The target was a DUF3263 domain-containing protein from Rhodococcus, and the sequence used may represent a single domain of it.

Target sequence: MSDERSRMMALAERWYRFGGGNPEDIMVEFGITEAVFFARLRQLLACSPELMSHPISQAIDDVAAGRLSAIGSGHSQGAQPIDRRPEAKSA

The binder was an antibody Fv with the starting sequence: VH: QVQLVQSGAEVKKPGASVKVSCKASGYTFTDSAISWVRQAPGQGIEWMGWILPSDGSTNYAQKVQGRVTMTTDRSTSTAYMDLRSLRSDDTAVYYCAREYIPRGPAAPGDYSFDVWGQGTTVTVSS VL: DVVMTQSPLSLPVTLGQPASISCRSSQSLSFHNLKDVLNWFQQRPGQSPRRLIYKGSNRASGVPDRFSGSGSGTDFTLKISRVEAEDVGFYYCMQDMLSPDTFGGGTKVEIK

A model of the two together, with the target as the first chain:
Amino acid sequence: MSDERSRMMALAERWYRFGGGNPEDIMVEFGITEAVFFARLRQLLACSPELMSHPISQAIDDVAAGRLSAIGSGHSQGAQPIDRRPEAKSA
Amino acid sequence: QVQLVQSGAEVKKPGASVKVSCKASGYTFTDSAISWVRQAPGQGIEWMGWILPSDGSTNYAQKVQGRVTMTTDRSTSTAYMDLRSLRSDDTAVYYCAREYIPRGPAAPGDYSFDVWGQGTTVTVSS
Amino acid sequence: DVVMTQSPLSLPVTLGQPASISCRSSQSLSFHNLKDVLNWFQQRPGQSPRRLIYKGSNRASGVPDRFSGSGSGTDFTLKISRVEAEDVGFYYCMQDMLSPDTFGGGTKVEIK
């Protein structure tokens, strides 16, 4: 498994029990959007029959599918209103 | 000196609700999940669920699904567990514990339940 | 759910002698990058639990070296090389590899 693919699995294994990972962390680690990350993660698992037979990989794939579905509906996990608070500055 | 400090003991009647607080200090509150467990008198430890302070997402144990709500207040670094429709078999000591998940390629499990609150006794009796 | 089975349930020991506690999981606690995702906790009388061992064999910070963990896959052991009076209490194994987190039933260690 390539170094990048191994790092993708490591992030997924760390976070799948907690909703799959934060888009900011994915961008910092991989330089890609969560949509690209989770699509690639699903493809990685689909091409790895030995991994896919395990309940953890199945749970990871379910999380990735859910994240992609939420993006397609315009709904993201933990979304906040666009900046409504004025920034306080001192001279 | 990572610390979790919980609210005080509660005595409740069946059908009431209880809200236990867990104030975190000594680390970045949004870098970790807070898990809640309970321990009935003379019994083992039962997992109740977790909350992720960074986005408010939760996962609840099936046994308490529908009766529990976990929340956080990021401005006070405090997690809350609200258990409704109390029954006598909810009598237990309730603990919060931290799963500190460092950013980057750190190994899973390195910080699983590494810090525990002191416990909150909830007694449900008629 | 992953079932965690501890034995013995009660372990009377003589001060200064070794103690050994077994934990068996209903499925392997290793997968790909996840290796032996099993924790051991100590709960002294009247106190909250504290973590002793993580990932099967790693001692948590501040835990005396008389505590050691071993095993892999589904079979894990916590050993105390020489039991001290302060080691009295309950010991629990726990897995958090698969949701939900599950604990063993506990082992009571007491001085005979």

Numbering runs sequentially along each chain. Binder residues are marked VH or VL, and unmarked residues are the target's. The starting site comprised the segment from Glu13 to Phe18, nearby Asp25, and a largely nonpolar patch of Met9, Leu51, His54 and Ile56. All structures and binding effects described here were computed, not measured.

## Trial 1

VH Asp55 to Gly was combined with VL Asp96 to Gln and VL Ser99 to Gly. VH Asp55 had grazed Gly78, VL Ser99 had grazed Arg17, and VL Asp96 had formed a salt bridge and backbone hydrogen bond with Arg17. The variant underperformed the parent, the best design so far, in predicted binding. VL Gln96 kept only the hydrogen bond, and the binder shifted. Lost contact with Arg17 or more flexible loops may have been responsible.

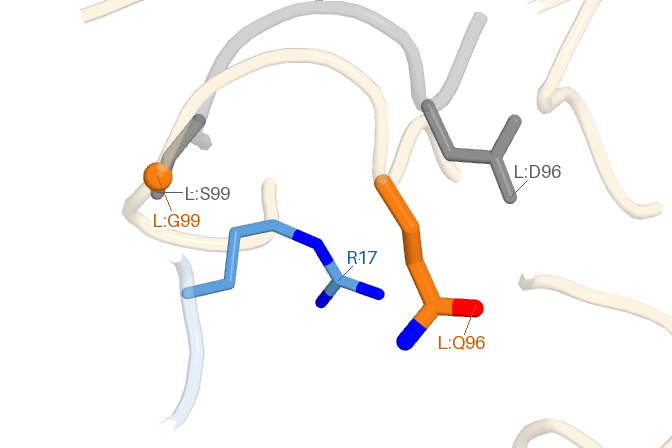
VL Asp96 to Gln and VL Ser99 to Gly near Arg17, with old side chains gray, new ones orange and target residues blue. Only one of the repeated predictions is pictured each time, with dashes for its possible hydrogen bonds; the text follows the consensus of the predictions, so the two can differ.

## Trial 2

VH Arg103 to Leu replaced a salt-bridge partner of Asp25, and VL Phe31 to Leu replaced a ring lying against Leu51, His54 and Ile56. The predicted effect on binding was strongly unfavorable. The complex could not be modelled reliably, leaving the new contacts and the cause unknown.

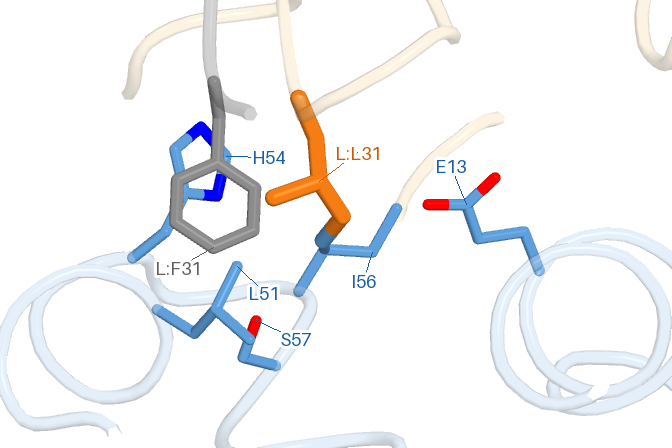
VL Phe31 to Leu, with Leu51, His54 and Ile56.

## Trial 3

The substitutions were VH Asp55 to Ser, beside Gly78; VH Arg103 to Ile, at the Asp25 salt bridge; and VH Ala106 to Trp, whose backbone had hydrogen-bonded to Arg14. Together they did not appreciably alter predicted binding. VH Ser55 met Gly78 and VH Trp106 lay against Arg14 and Trp15, perhaps offsetting the loss of the salt bridge and of backbone bonds to Arg14.

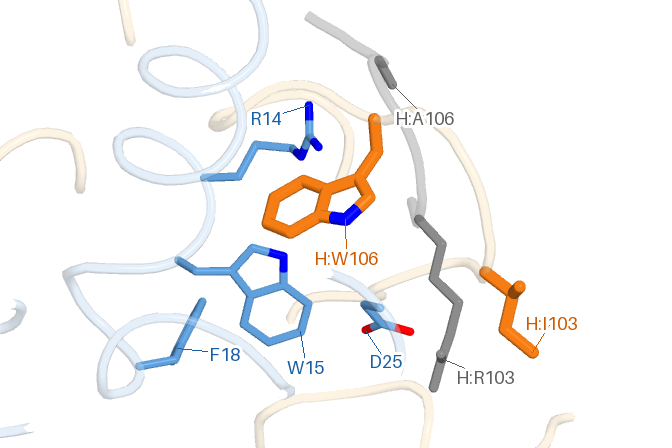
VH Ala106 to Trp and VH Arg103 to Ile, with Arg14, Trp15 and Asp25.

## Trial 4

VH Ser54 to Tyr, VH Asp55 to Asn and VH Gly109 to Tyr altered positions with no steady contact beyond a slight approach of VH Asp55 to Gly78. Predicted affinity came out ahead, and the variant became the parent. VH Tyr54 reached Asn22 and VH Tyr109 reached Arg14, while VH Asn55 stayed clear. The rings plausibly filled unused space, although their contributions were not separated.

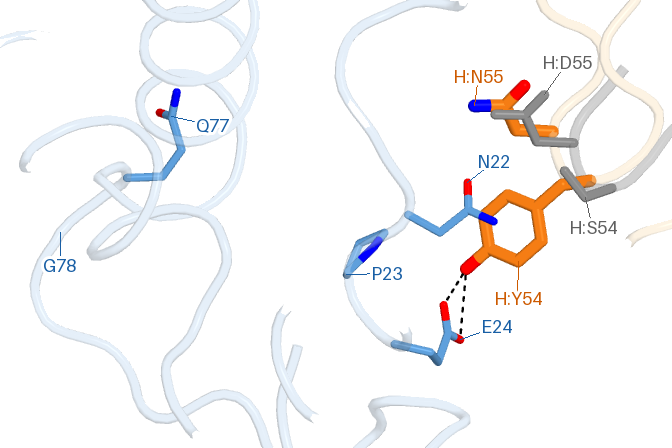
VH Ser54 to Tyr and VH Asp55 to Asn, with Asn22 and Gly78.

## Trial 5

VH Glu99 to Phe replaced a residue that paired with Arg17 and touched Phe18, and VL Phe31 to Leu again altered the contact with Leu51, His54 and Ile56. The substitutions loosened modelled binding. VH Phe99 retained only Phe18, VL Leu31 no longer reached Leu51, and VL His32 lost its hydrogen bond to Glu13. Both the missing charge and the smaller hydrophobic side chain could have contributed.

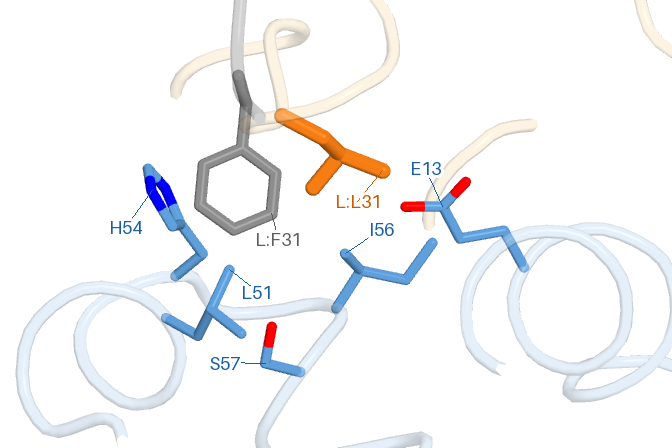
VL Phe31 to Leu, with Glu13, Leu51, His54 and Ile56.

## Trial 6

VH Leu52, which rested against Trp15, was changed to His, and VL Leu34, which rested against Glu13, to Glu. The prediction flagged a large loss of affinity. VH His52 touched Trp15 and Phe18, but VL Glu34 placed a negative charge beside Glu13. Repulsion was the likeliest explanation, though it was not tested alone.

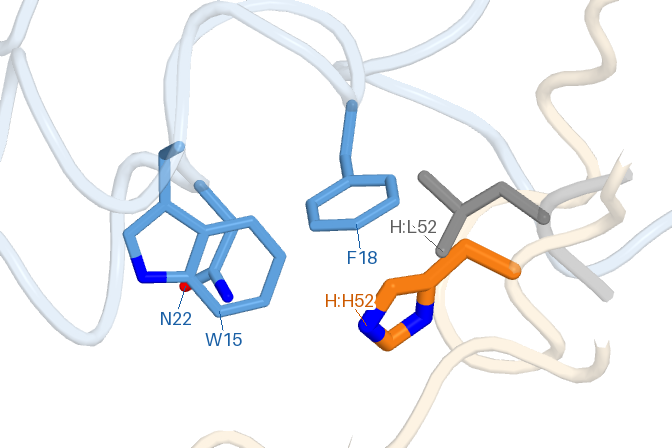
VH Leu52 to His, with Trp15 and Phe18.

## Trial 7

VL Phe31 to Trp enlarged the ring facing Leu51, His54 and Ile56. It was paired with VL Met97 to Leu, at a residue that touched Ile56 and bonded to Tyr16 through the backbone. This variant outperformed the parent in predicted binding and replaced it. VL Leu97 kept the same contacts, whereas VL Trp31 additionally reached Met9, Glu13, Ser57 and Ile60 and hydrogen-bonded to the Leu51 backbone. The binder repositioned, bringing VL Gln27 to Pro55 and VL Ser28 to His54. Broader coverage of this patch may have helped.

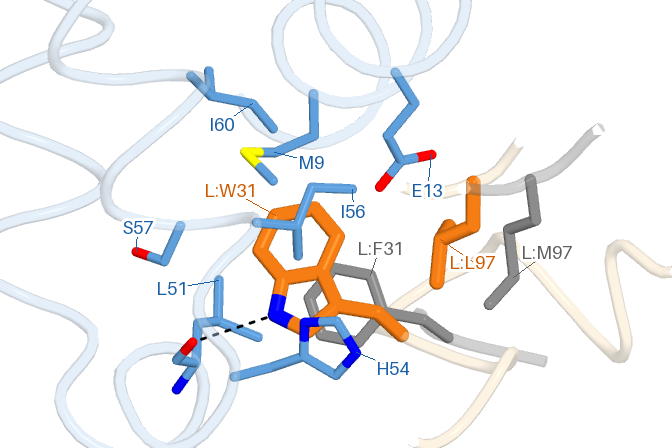
VL Phe31 to Trp and VL Met97 to Leu, with Met9, Leu51, His54, Ile56 and Ile60.

## Trial 8

VL Asn33 to Arg lengthened a residue that brushed Ser6 and Glu13, and VL Asp96 to Glu lengthened a salt-bridge partner of Arg17. The computed verdict on binding was strongly unfavorable. VL Arg33 bonded to Ser6 and paired with Glu13, and VL Glu96 kept its Arg17 contacts. However, the binder moved and lost interactions with Leu51, His54 and Pro55, suggesting that the longer side chains displaced CDR-L1.

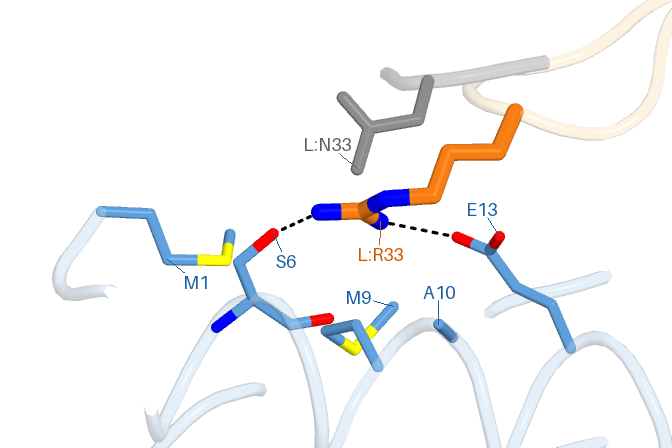
VL Asn33 to Arg, with Ser6, Ala10 and Glu13.

## Trial 9

VH Ala33 to Val added bulk against Phe18, and VL Asp96 to Asn removed a charge paired with Arg17. The combination boosted predicted binding and was carried forward. VH Val33 still touched Phe18, while VL Asn96 kept the packing and backbone bond to Arg17 without the salt bridge. A closer fit at Phe18 was possible, and VH Glu99 and VL Asp101 may have supplied enough negative charge for Arg17.

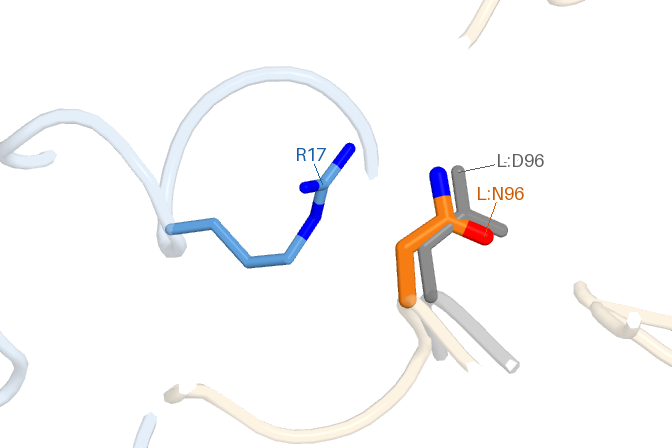
VL Asp96 to Asn, with Arg17.

## Trial 10

VL Gln27, which lay against Pro55, was changed to Tyr, and VL Ser28, whose backbone bonded to His54, to Gln. Predicted affinity came out far behind the parent's. VL Tyr27 met His54 instead, VL Gln28 made no lasting contact, and VL Trp31 lost Met9 and its bond to Leu51. The added bulk probably unseated the loop.

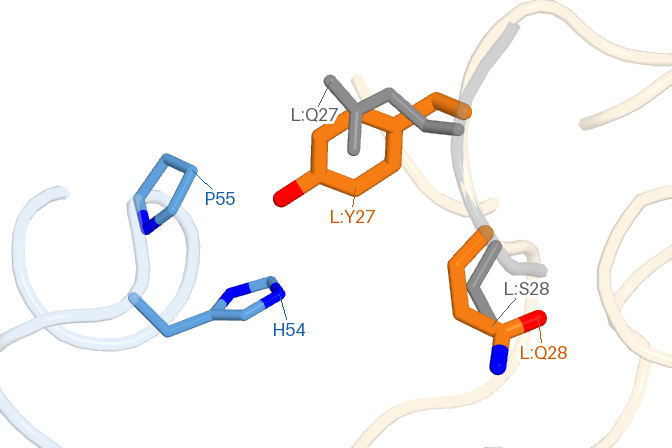
VL Gln27 to Tyr and VL Ser28 to Gln near His54 and Pro55, with the parent overlaid on the new pose.

## Trial 11

VH Pro105 to Lys and VL Asn33 to Leu replaced residues in marginal contact with Glu29 and Glu13, respectively. They loosened modelled binding. VL Leu33 settled against Ala10 and Glu13, and VH Lys105 only skimmed Arg14. The VH Pro102 backbone bond to Arg14 disappeared, possibly because the proline at VH 105 had helped shape CDR-H3.

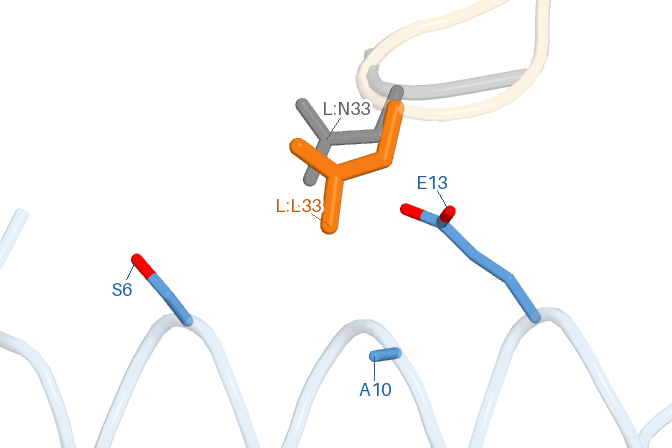
VL Asn33 to Leu, with Ala10 and Glu13.

## Trial 12

VH Thr58 to Ala altered a residue without steady target contact, and VH Ala106 to Val one that by now only grazed Arg14. The prediction indicated essentially unchanged affinity, and the parent was retained. VH Ala58 remained clear and VH Val106 brushed Ala10 and Arg14, consistent with peripheral roles for both.

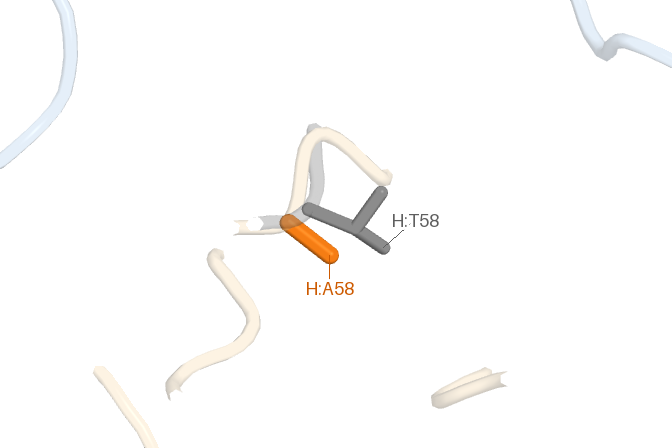
VH Thr58 to Ala, with no target residue close enough to be drawn.

## Trial 13

VH Arg103 to Tyr replaced the partner of Asp25, and VL Ser30 to Gly a residue just reaching His54. The variant greatly underperformed the parent in predicted binding. VH Tyr103 lay against Asp25 and Val28, VL Gly30 still grazed His54, and contacts with Arg14, Trp15 and Pro55 were lost elsewhere. Because trial 3 had tolerated losing the salt bridge, ring bulk or a looser CDR-L1 may also have mattered.

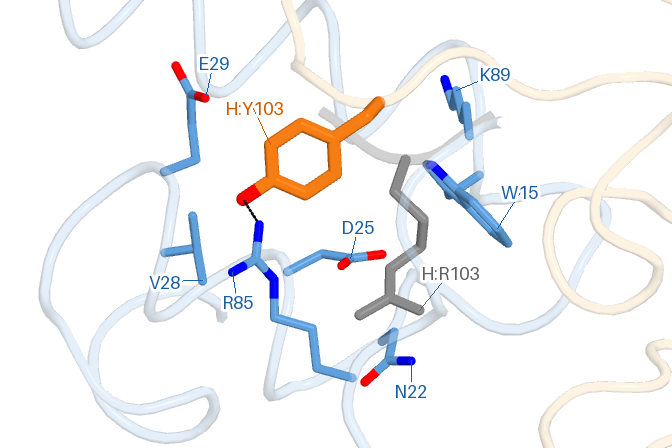
VH Arg103 to Tyr, with Asp25 and Val28.

## Trial 14

VL Trp31 to Phe and VL Leu97 to Met restored the original residues at the nonpolar patch around Leu51 and at Tyr16 and Ile56, respectively. The predicted effect was neutral, and the parent was kept. VL Phe31 lacked the Leu51 hydrogen bond but covered most of the patch, including Met9 and Ile60, and VL Met97 also touched Arg17. Either ring apparently sufficed in this background, so the gain in trial 7 may have depended on context.

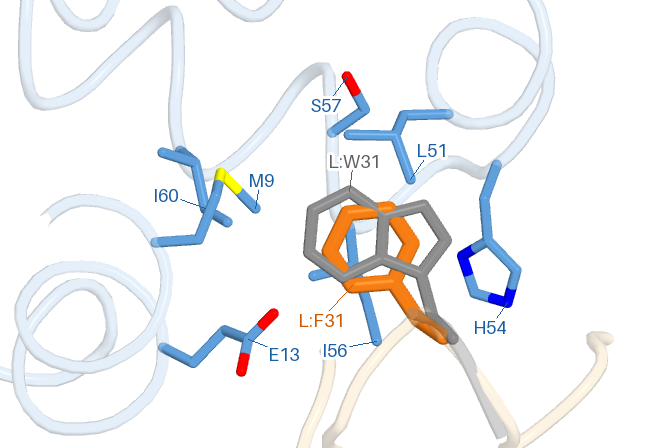
VL Trp31 to Phe, with Met9, Leu51, His54, Ile56 and Ile60.

## Trial 15

VL Trp31 to Val shrank the side chain spanning the nonpolar patch, and VL Leu98 to Phe enlarged one touching Pro55 and Ile56. Together they reduced predicted binding. VL Phe98 kept its partners, but VL Val31 reached only His54, Pro55 and Ile56. As with leucine at VL 31, the smaller side chain probably left too much of the patch uncovered.

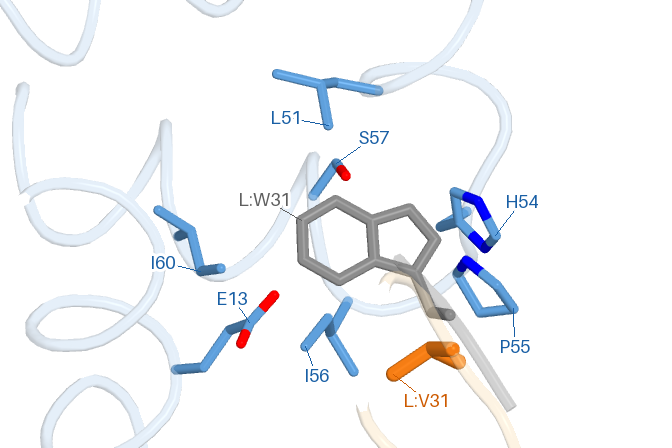
VL Trp31 to Val, with Leu51, His54, Pro55, Ile56 and Ile60.

## Design and target preferences

The best design came from trial 9. It carried VH Val33, VH Tyr54, VH Asn55, VH Tyr109, VL Trp31, VL Asn96 and VL Leu97. Its predicted binding far exceeded that of the starting Fv, and its interface was modelled with confidence.

Final sequence: VH: QVQLVQSGAEVKKPGASVKVSCKASGYTFTDSVISWVRQAPGQGIEWMGWILPYNGSTNYAQKVQGRVTMTTDRSTSTAYMDLRSLRSDDTAVYYCAREYIPRGPAAPYDYSFDVWGQGTTVTVSS VL: DVVMTQSPLSLPVTLGQPASISCRSSQSLSWHNLKDVLNWFQQRPGQSPRRLIYKGSNRASGVPDRFSGSGSGTDFTLKISRVEAEDVGFYYCMQNLLSPDTFGGGTKVEIK

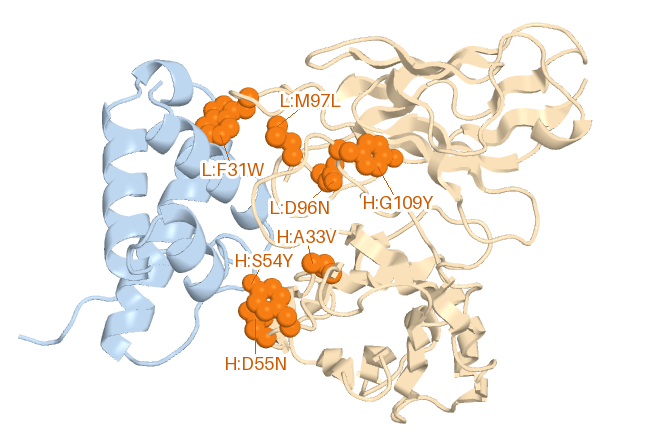
The final complex, with the target pale blue, the binder pale orange and side chains differing from the start as orange spheres.

The predictions favored an aromatic residue, Trp or Phe, at VL 31 to cover the patch around Leu51 and Ile56, supported by VL Leu97 and VL Leu98. Trp15 and Phe18 were suited by nonpolar surfaces from VH Val33, VH Trp50, VH Leu52 and VH Ile101, with VH Tyr54 extending to Asn22. Arg17 was best served by acids at VH 99 and VL 101, while VL 96 could be a neutral Asn. VL His32 hydrogen-bonded to Glu13, and VH Arg103 paired with Asp25, although that pairing was dispensable in one combination.

Disfavored designs included those with an acid beside Glu13, an aliphatic residue at VL 31, larger side chains at VL 27 and VL 28 or at VL 33, or Gln or Glu at VL 96. These inferences all came from combined substitutions. Overall, the predictions favored filling open space while keeping CDR-L1 seated against Leu51, His54 and Pro55.